# Exploring an antibody interface with a secreted protein

The target is a secreted protein, or possibly one domain of it.

Target sequence: MPKGFKAARSAVIAALESGRYLHAARGDIEVKNLLALGAVSAGDVIEVIRACNGTHYSCSPHHAVPAIEVHVLRRSGWYIKFYFIEPQTWFISVHE

Its site combines helical residues such as Asp44 and Glu47 with a strand-loop-strand segment running from Arg74 to Tyr79 and the terminal Glu96. The binder is an antibody Fv.

Starting design: VH: QVQLQESGPGLVKPSQTLSLTCSFSGFSLSISSMSFGWIRQPSGKGLEWLAYIYLDGFTDYNPSLKSRLTISKDTSKNQVSLKITSVTAADTAVYFCARILHFNFGYWGQGTLVTVSS VL: DIQMTQSTSSLSASVGDRVTITCRASQRVSRFLAWYQQKPGKAVKLLIYYTSNLQSGVPSRFSGSGSGTDYTLTISSLQQEDFATYFCQQNLADPTTFGQGTKLEIK

Here is the predicted structure of the unmutated complex.
Amino acid sequence: MPKGFKAARSAVIAALESGRYLHAARGDIEVKNLLALGAVSAGDVIEVIRACNGTHYSCSPHHAVPAIEVHVLRRSGWYIKFYFIEPQTWFISVHE
Amino acid sequence: QVQLQESGPGLVKPSQTLSLTCSFSGFSLSISSMSFGWIRQPSGKGLEWLAYIYLDGFTDYNPSLKSRLTISKDTSKNQVSLKITSVTAADTAVYFCARILHFNFGYWGQGTLVTVSS
Amino acid sequence: DIQMTQSTSSLSASVGDRVTITCRASQRVSRFLAWYQQKPGKAVKLLIYYTSNLQSGVPSRFSGSGSGTDYTLTISSLQQEDFATYFCQQNLADPTTFGQGTKLEIK
Repeated sequence: MPKGFKAARSAVIAALESGRYLHAARGDIEVKNLLALGAVSAGDVIEVIRACNGTHYSCSPHHAVPAIEVHVLRRSGWYIKFYFIEPQTWFISVHE
Repeated sequence: QVQLQESGPGLVKPSQTLSLTCSFSGFSLSISSMSFGWIRQPSGKGLEWLAYIYLDGFTDYNPSLKSRLTISKDTSKNQVSLKITSVTAADTAVYFCARILHFNFGYWGQGTLVTVSS
Repeated sequence: DIQMTQSTSSLSASVGDRVTITCRASQRVSRFLAWYQQKPGKAVKLLIYYTSNLQSGVPSRFSGSGSGTDYTLTISSLQQEDFATYFCQQNLADPTTFGQGTKLEIK
């Protein structure tokens, strides 16, 4: 369980590099997961995340499962959401 | 087709607050799931990014102007707004709103000129 | 902040010419580089995103290339309607920044 911006950034980069993650789903066609659609690559997302600092980061409880922490990075028009579900699976979505 | 249209006061006196509105039409779409930005251009000069508002309402500002800027989104009116406090002649510019597409400014309004003059 | 420099402020060319507009970043911006077209009295138009991807509706005579800090916009056969000012933009580093513009004059 990562705590704070630096730990969260390291964890999501590692997940993206290894491919050990699943795509978070969204139901509205105007809110598309661009990583899942292949509109951006994992490498593109990693470059954006590496340029982030703590002011781009927020963390809040998942609305349906409060024990799950939802991490968000927002920068330069990028919206990157990720959360961890046991035993070791990240869910990642990228929006614009 | 989605259209963006800026609306502003035209003329503002120094030290006053400049208020701008960007209206969206194209009625099959709600702005609640969209991200937007504001950009300005002084006459004959380059473009300067001012602010982003993200799909979830979170805001980001150009650090050089951050203390004077407020961006907001009213999903019930399909509007995005920008306020700039304590204006000076340096704030005279054409102001553009834009929808984010491909993580860039994909669709722009035509711009609205704001002149700061006594 | 990443400074974007378009060393040529004004460029004259004839219809049919191949035109190249350059943009240099003060540090690496990788593929997060866009090009815009601005005509007086008109909404600004996104032409190219991610260095080389054409935005929908943009004619195929426009192309983008570059890497590291050096990027170009090319118009392969200049048309009358291409009279405009062209801006580059980096969108890797916060804040996003624009070049100063290159005004393309026909003739």

The prefixes H: and L: mark the binder's heavy and light chains, and unprefixed residues belong to the target. Numbering is sequential along each chain. Every structure and binding outcome here is computed rather than measured. Each round mutates the working design, meaning the best so far.

## Round 1

H:Tyr54 lies against Arg74, Arg75 and Gly77 and hydrogen-bonds to the backbone of Arg75, Ser76 and Gly77. What does phenylalanine in its place do?

Prediction: Essentially no change, and the starting design stays. The ring keeps its packing without the hydrogen bonds, suggesting that the hydroxyl adds little.

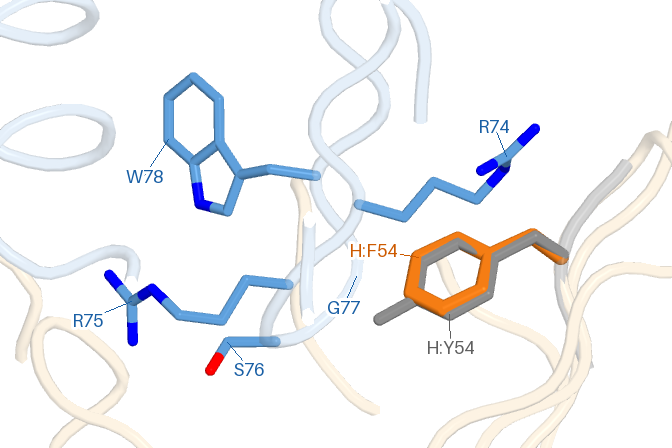
Phenylalanine in place of H:Tyr54 beside Arg74 through Trp78, with the old side chain gray, the new one orange and target residues blue. Throughout, dashed lines are the polar contacts of just the one model drawn; the text follows the consensus of the predictions, so the two can differ.

## Round 2

H:Ser35 hydrogen-bonds to the Glu96 backbone, H:Tyr54 meets Arg74 through Gly77, and L:Asp94 bonds to His56 and touches Arg75. What follows with glycine, tryptophan and serine in their respective places?

Prediction: A large predicted loss, with no reliable placement on the target. Tryptophan may crowd the loop, but either removed polar contact could also matter.

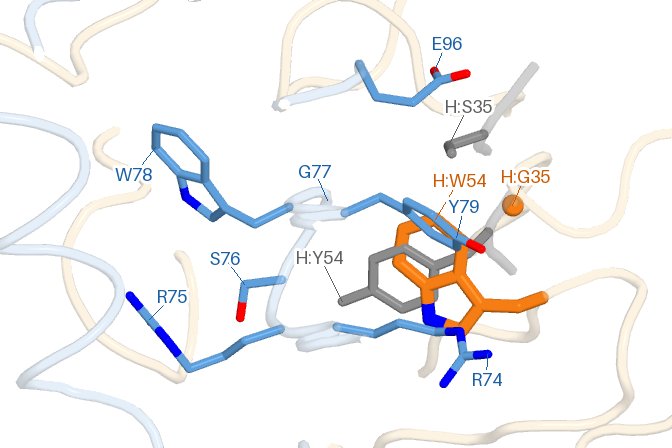
Tryptophan in place of H:Tyr54 and glycine in place of H:Ser35, with Arg74 through Tyr79 and Glu96.

## Round 3

H:Tyr52 rests on Ser76 and Gly77, H:Phe58 rests on Arg74, and L:Ser30 hydrogen-bonds to Glu47. How do glutamine, glutamate and aspartate fare in their respective places?

Prediction: The predicted loss is large, and the docking is uncertain. Aspartate may repel Glu47, and removing the aromatic rings may cost packing.

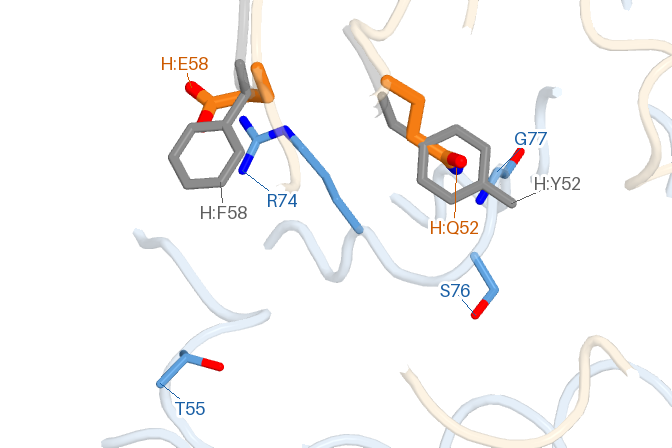
Glutamate in place of H:Phe58 and glutamine in place of H:Tyr52, overlaid on the earlier pose near Arg74, Ser76 and Gly77.

## Round 4

H:Tyr52 touches Ser76 and Gly77, while H:Phe103 nestles among Leu34, Val40, Trp78, Val94 and Glu96. L:Arg28 forms a salt bridge with Glu47, and L:Tyr50 has no consistent partner. What about glutamine, isoleucine, tyrosine and leucine in their respective places?

Prediction: A predicted loss, without a dependable arrangement. The missing salt bridge or rings could be responsible.

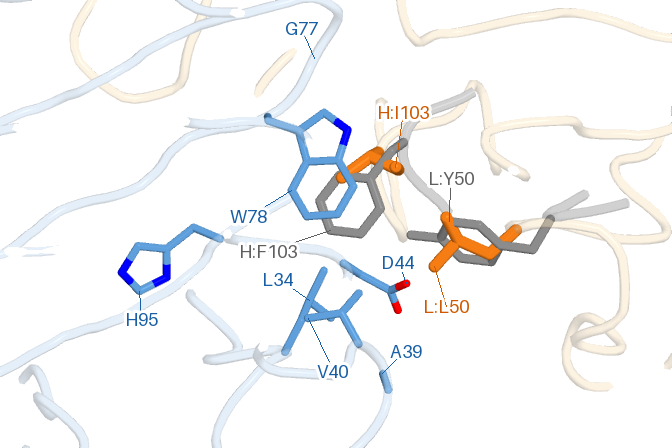
Isoleucine in place of H:Phe103 and leucine in place of L:Tyr50, near Leu34, Val40 and Trp78.

## Round 5

H:Ser33 grazes Glu30 and Val31, H:Leu55 touches Val31 and Tyr79, H:Phe58 meets Arg74, and H:Phe103 occupies the patch around Leu34 and Trp78. What happens with threonine, histidine, leucine and threonine in their respective places?

Prediction: A predicted gain makes this the working design. H:Thr33 packs against Glu30. H:His55 keeps the old partners, adds His95 and hydrogen-bonds to Arg26. H:Leu58 reaches Ser58 and Val72 as well as Arg74, while H:Thr103 settles on Gly77 and Trp78.

Elsewhere, the H:Thr59 backbone bonds to Arg74, and H:Asp60 to the Ser76 backbone. H:Tyr54 trades some loop contacts for Tyr79, and H:Ser35 loses its bond to Glu96. The heavy chain may sit better overall, but no single mutation can be credited.

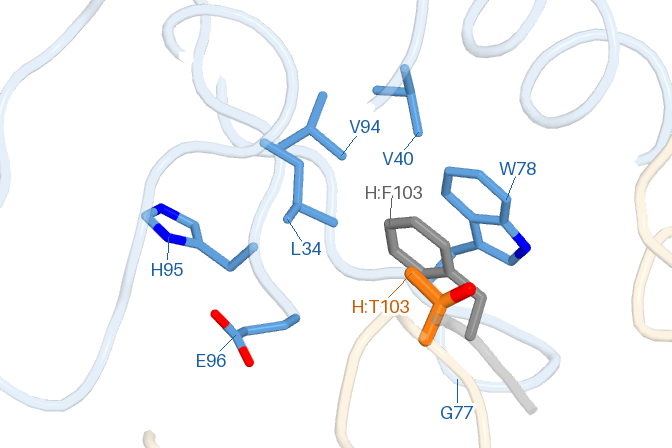
Threonine in place of H:Phe103, with Leu34, Val40, Gly77, Trp78 and Glu96.

## Round 6

H:His102 brushes Glu96, L:Tyr50 now touches Val40 and Trp78, L:Asn91 bonds to Ser76 and Trp78, and L:Asp94 to His56 and Ser76. What do phenylalanine, phenylalanine, aspartate and threonine do in their respective places?

Prediction: They bring a large predicted loss and leave the interface unresolved. Disturbed hydrogen bonding around Ser76 is one plausible cause.

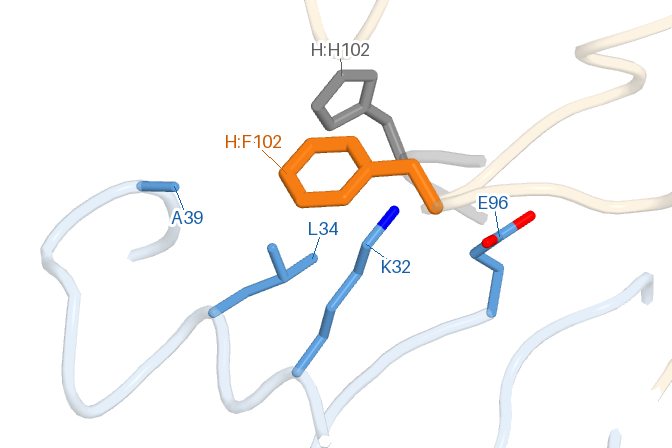
Phenylalanine in place of H:His102, near Lys32, Leu34, Ala39 and Glu96.

## Round 7

H:Tyr54 contacts Arg74, Gly77 and Tyr79, the H:Thr59 backbone bonds to Arg74, and H:Ile100 skims Gly77 and Glu96. What comes of phenylalanine, aspartate and glycine in their respective places?

Prediction: The result is a predicted gain, and all three carry forward. H:Phe54 packs against Arg74, Arg75, Gly77, Trp78, Tyr79 and Glu96. H:Asp59 keeps the backbone bond, and H:Gly100 only grazes Glu96. H:Trp49 picks up Ser76 and H:Thr103 picks up Glu96, though H:His55 and L:Arg31 shed some packing.

Phenylalanine alone is neutral in round 1, so the benefit may come from negative charge near Arg74, room opened by glycine, or the ring's altered surroundings.

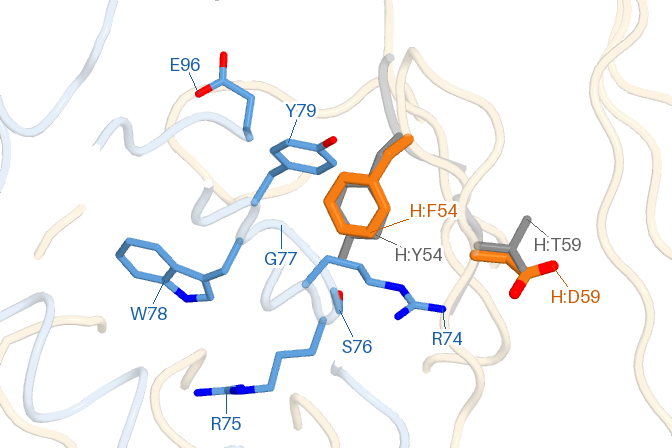
Phenylalanine in place of H:Tyr54 and aspartate in place of H:Thr59, beside Arg74 through Tyr79.

## Round 8

H:Leu58 touches Val72 and Arg74, the H:Asp59 backbone bonds to Arg74, and H:Asp60 meets Arg75 and bonds to the Ser76 backbone. How do tyrosine, leucine and isoleucine do in their respective places?

Prediction: A large predicted loss, with no trustworthy contacts to inspect. Removing acidic groups beside the target's arginines may spoil a charge match.

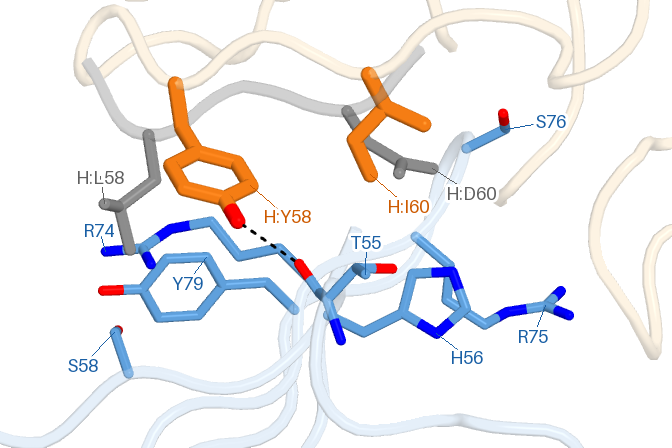
Isoleucine in place of H:Asp60 and tyrosine in place of H:Leu58, near Arg74, Arg75 and Ser76.

## Round 9

H:Phe54 covers much of the Arg74 to Tyr79 segment, the H:Asp59 backbone bonds to Arg74, and H:Thr103 touches Gly77, Trp78 and Glu96. What about tyrosine, glutamate and phenylalanine in their respective places?

Prediction: This combination gives a predicted loss. H:Tyr54 hydrogen-bonds to the backbone from Arg75 to Trp78, H:Glu59 keeps the Arg74 bond, and H:Phe103 regains its hydrophobic patch. The light chain adds contacts with Ser76, while H:Tyr52 loses Ser76 and L:Arg31 loses Ala39. These contacts do not readily explain the outcome.

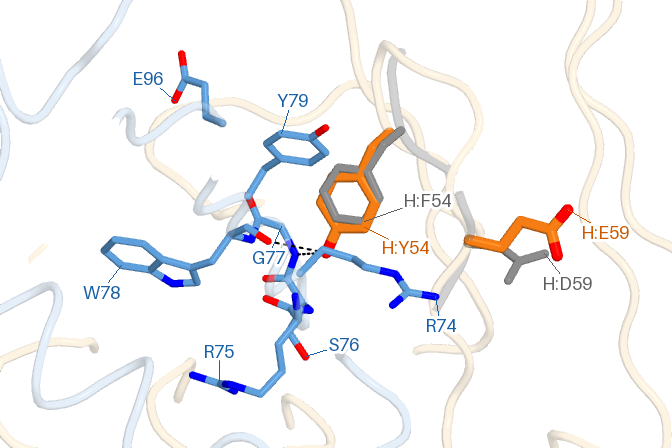
Tyrosine in place of H:Phe54 and glutamate in place of H:Asp59, beside Arg74 through Tyr79.

## Round 10

H:Thr33 now touches Ile29, H:His55 rests on Tyr79, H:Thr103 meets Gly77, Trp78 and Glu96, and L:Asp94 bonds to His56. What follows with serine, phenylalanine, phenylalanine and serine in their respective places?

Prediction: A large predicted loss leaves the binder's position in doubt. Serine may be too short to reach His56, though the other mutations cloud that inference.

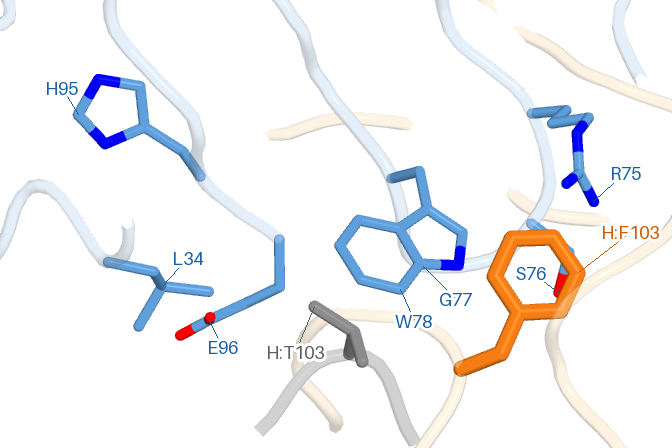
Phenylalanine in place of H:Thr103, overlaid on the earlier pose near Leu34, Trp78 and Glu96.

## Round 11

H:Phe54 touches Arg74, Arg75, Gly77, Trp78, Tyr79 and Glu96. What does leucine in its place do?

Prediction: This mutation alone causes a large predicted loss, and no convincing complex emerges. Hydrophobicity seems insufficient here, since branched leucine probably cannot cover the segment as a flat ring does.

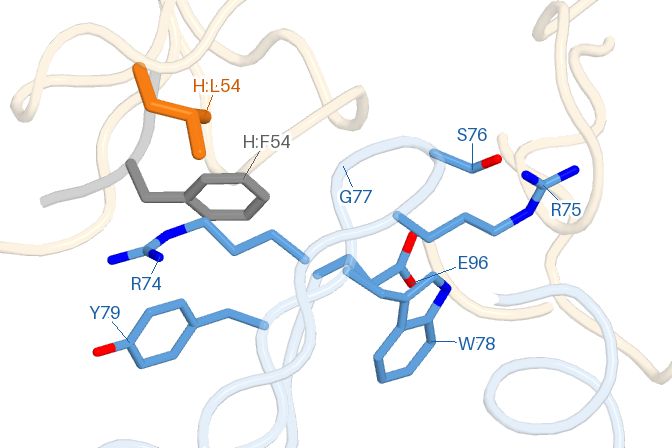
Leucine in place of H:Phe54, with Arg74 through Tyr79 and Glu96.

## Round 12

H:Asp60 lies against Arg75 and hydrogen-bonds to the Ser76 backbone. How does tyrosine in its place fare?

Prediction: The predicted loss is large, with no reliable docking. A compact carboxylate probably suits this spot beside an arginine better than a bulky, neutral ring.

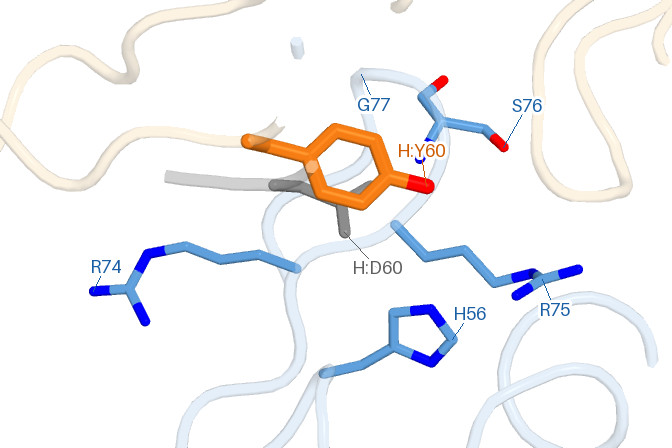
Tyrosine in place of H:Asp60, near His56 and Arg74 through Gly77.

## Round 13

H:Phe54 spans the segment around Gly77, H:His55 touches Tyr79, and H:Thr103 meets Gly77, Trp78 and Glu96. What happens with glutamate, tryptophan and lysine in their respective places?

Prediction: A large predicted loss follows, and the new contacts are uncertain. Losing the H:Phe54 ring may be enough, as round 11 suggests, and burying new charges could add a penalty.

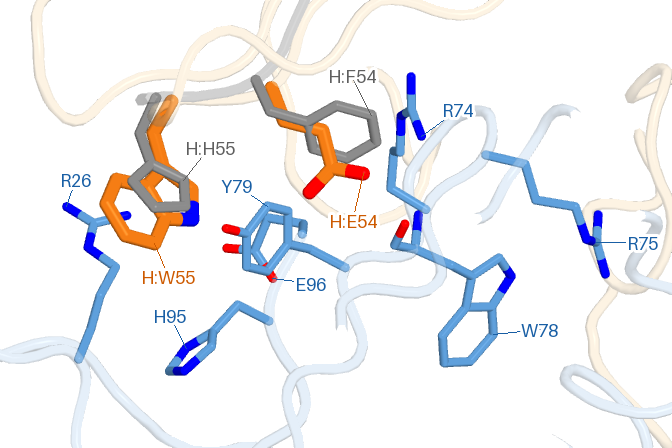
Glutamate in place of H:Phe54 and tryptophan in place of H:His55, overlaid on the earlier pose near Arg74, Trp78 and Tyr79.

## Round 14

H:Leu29 makes no lasting contact with the target. What does serine in its place do?

Prediction: It yields a predicted gain and joins the working design. Serine has no consistent partner either, so contacts do not explain the result. An indirect effect on the first heavy-chain binding loop is possible.

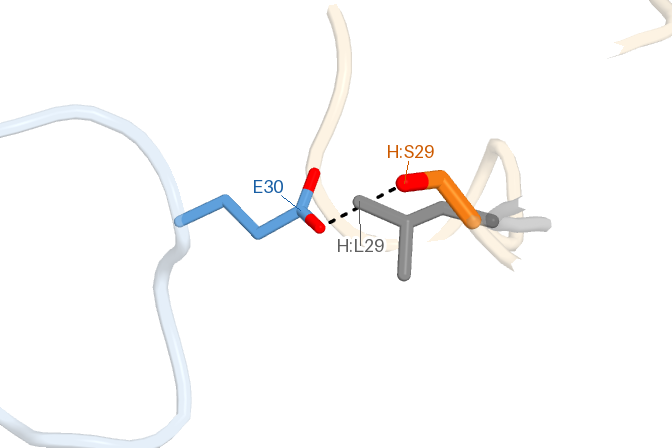
Serine in place of H:Leu29, shown with Glu30.

## Round 15

The H:Asp59 backbone bonds to Arg74, L:Asn91 to Ser76 and Trp78, and L:Asp94 to His56, while L:Thr96 touches Ser76. What about leucine, phenylalanine, leucine and glutamine in their respective places?

Prediction: A large predicted loss, without a credible binding geometry. Nonpolar replacements probably break the light chain's hydrogen bonds to Ser76 and His56.

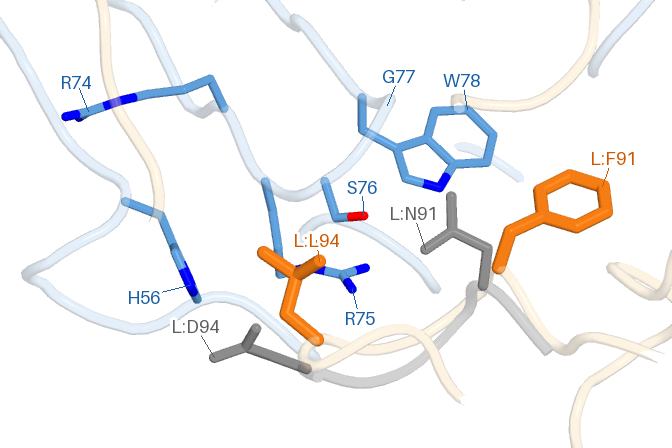
Leucine in place of L:Asp94 and phenylalanine in place of L:Asn91, overlaid on the earlier pose near His56, Ser76 and Trp78.

## Round 16

H:Asp56 hydrogen-bonds to Tyr79, the H:Asp59 backbone bonds to Arg74, and H:Thr103 touches Gly77 and Trp78. How do leucine, glutamine and leucine fare in their respective places?

Prediction: Together they produce a large predicted loss and an ill-defined interface. Losing the Tyr79 bond and negative charge near Arg74 may both contribute.

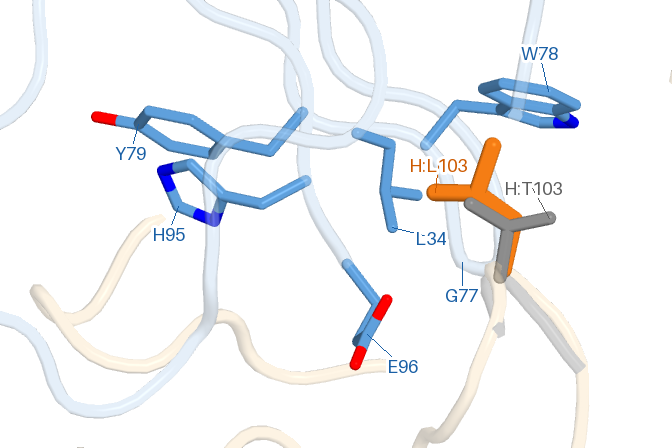
Leucine in place of H:Thr103, overlaid on the earlier pose near Leu34, Gly77 and Trp78.

## The final design and what the target wants

The best design comes from round 14 and shows a large predicted gain over the start. It carries the mutations of rounds 5, 7 and 14, all in the heavy chain, and its interface is modelled with confidence.

Final design: VH: QVQLQESGPGLVKPSQTLSLTCSFSGFSSSISTMSFGWIRQPSGKGLEWLAYIFHDGLDDYNPSLKSRLTISKDTSKNQVSLKITSVTAADTAVYFCARGLHTNFGYWGQGTLVTVSS VL: DIQMTQSTSSLSASVGDRVTITCRASQRVSRFLAWYQQKPGKAVKLLIYYTSNLQSGVPSRFSGSGSGTDYTLTISSLQQEDFATYFCQQNLADPTTFGQGTKLEIK

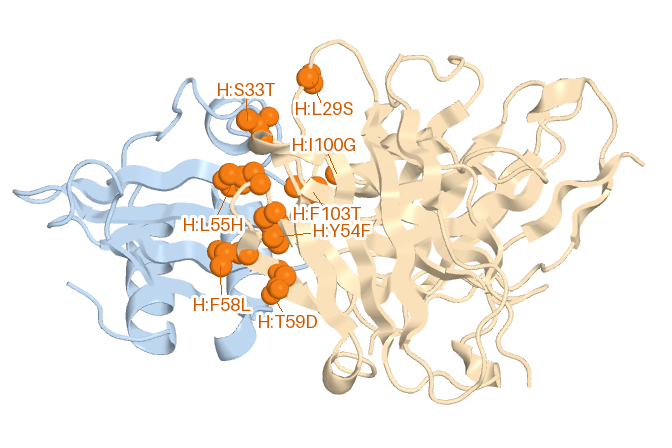
The whole final complex, with the target pale blue, the binder pale orange and side chains that differ from the start as orange spheres.

The predictions favor a binder that surrounds Arg74 through Tyr79. Single mutations give the clearest evidence: a phenylalanine or tyrosine ring suits H:54, aspartate beats tyrosine at H:60, and serine beats leucine at H:29 despite lacking a steady contact.

Combined mutations more tentatively favor histidine at H:55 and aspartate at H:56 against Tyr79, leucine at H:58 and aspartate at H:59 beside Arg74, and compact threonine at H:103 against Gly77 and Trp78. They also support keeping H:Tyr52 on the loop and the polar L:Asn91 and L:Asp94 at Ser76 and His56. L:Ser30, L:Arg31, L:Phe32 and L:Leu92 cover the helix bearing Asp44 and Glu47, though none is tested alone.

The predictions argue against removing the ring at H:54, adding bulk at H:60, or making the hydrogen-bonding side chains around this segment nonpolar.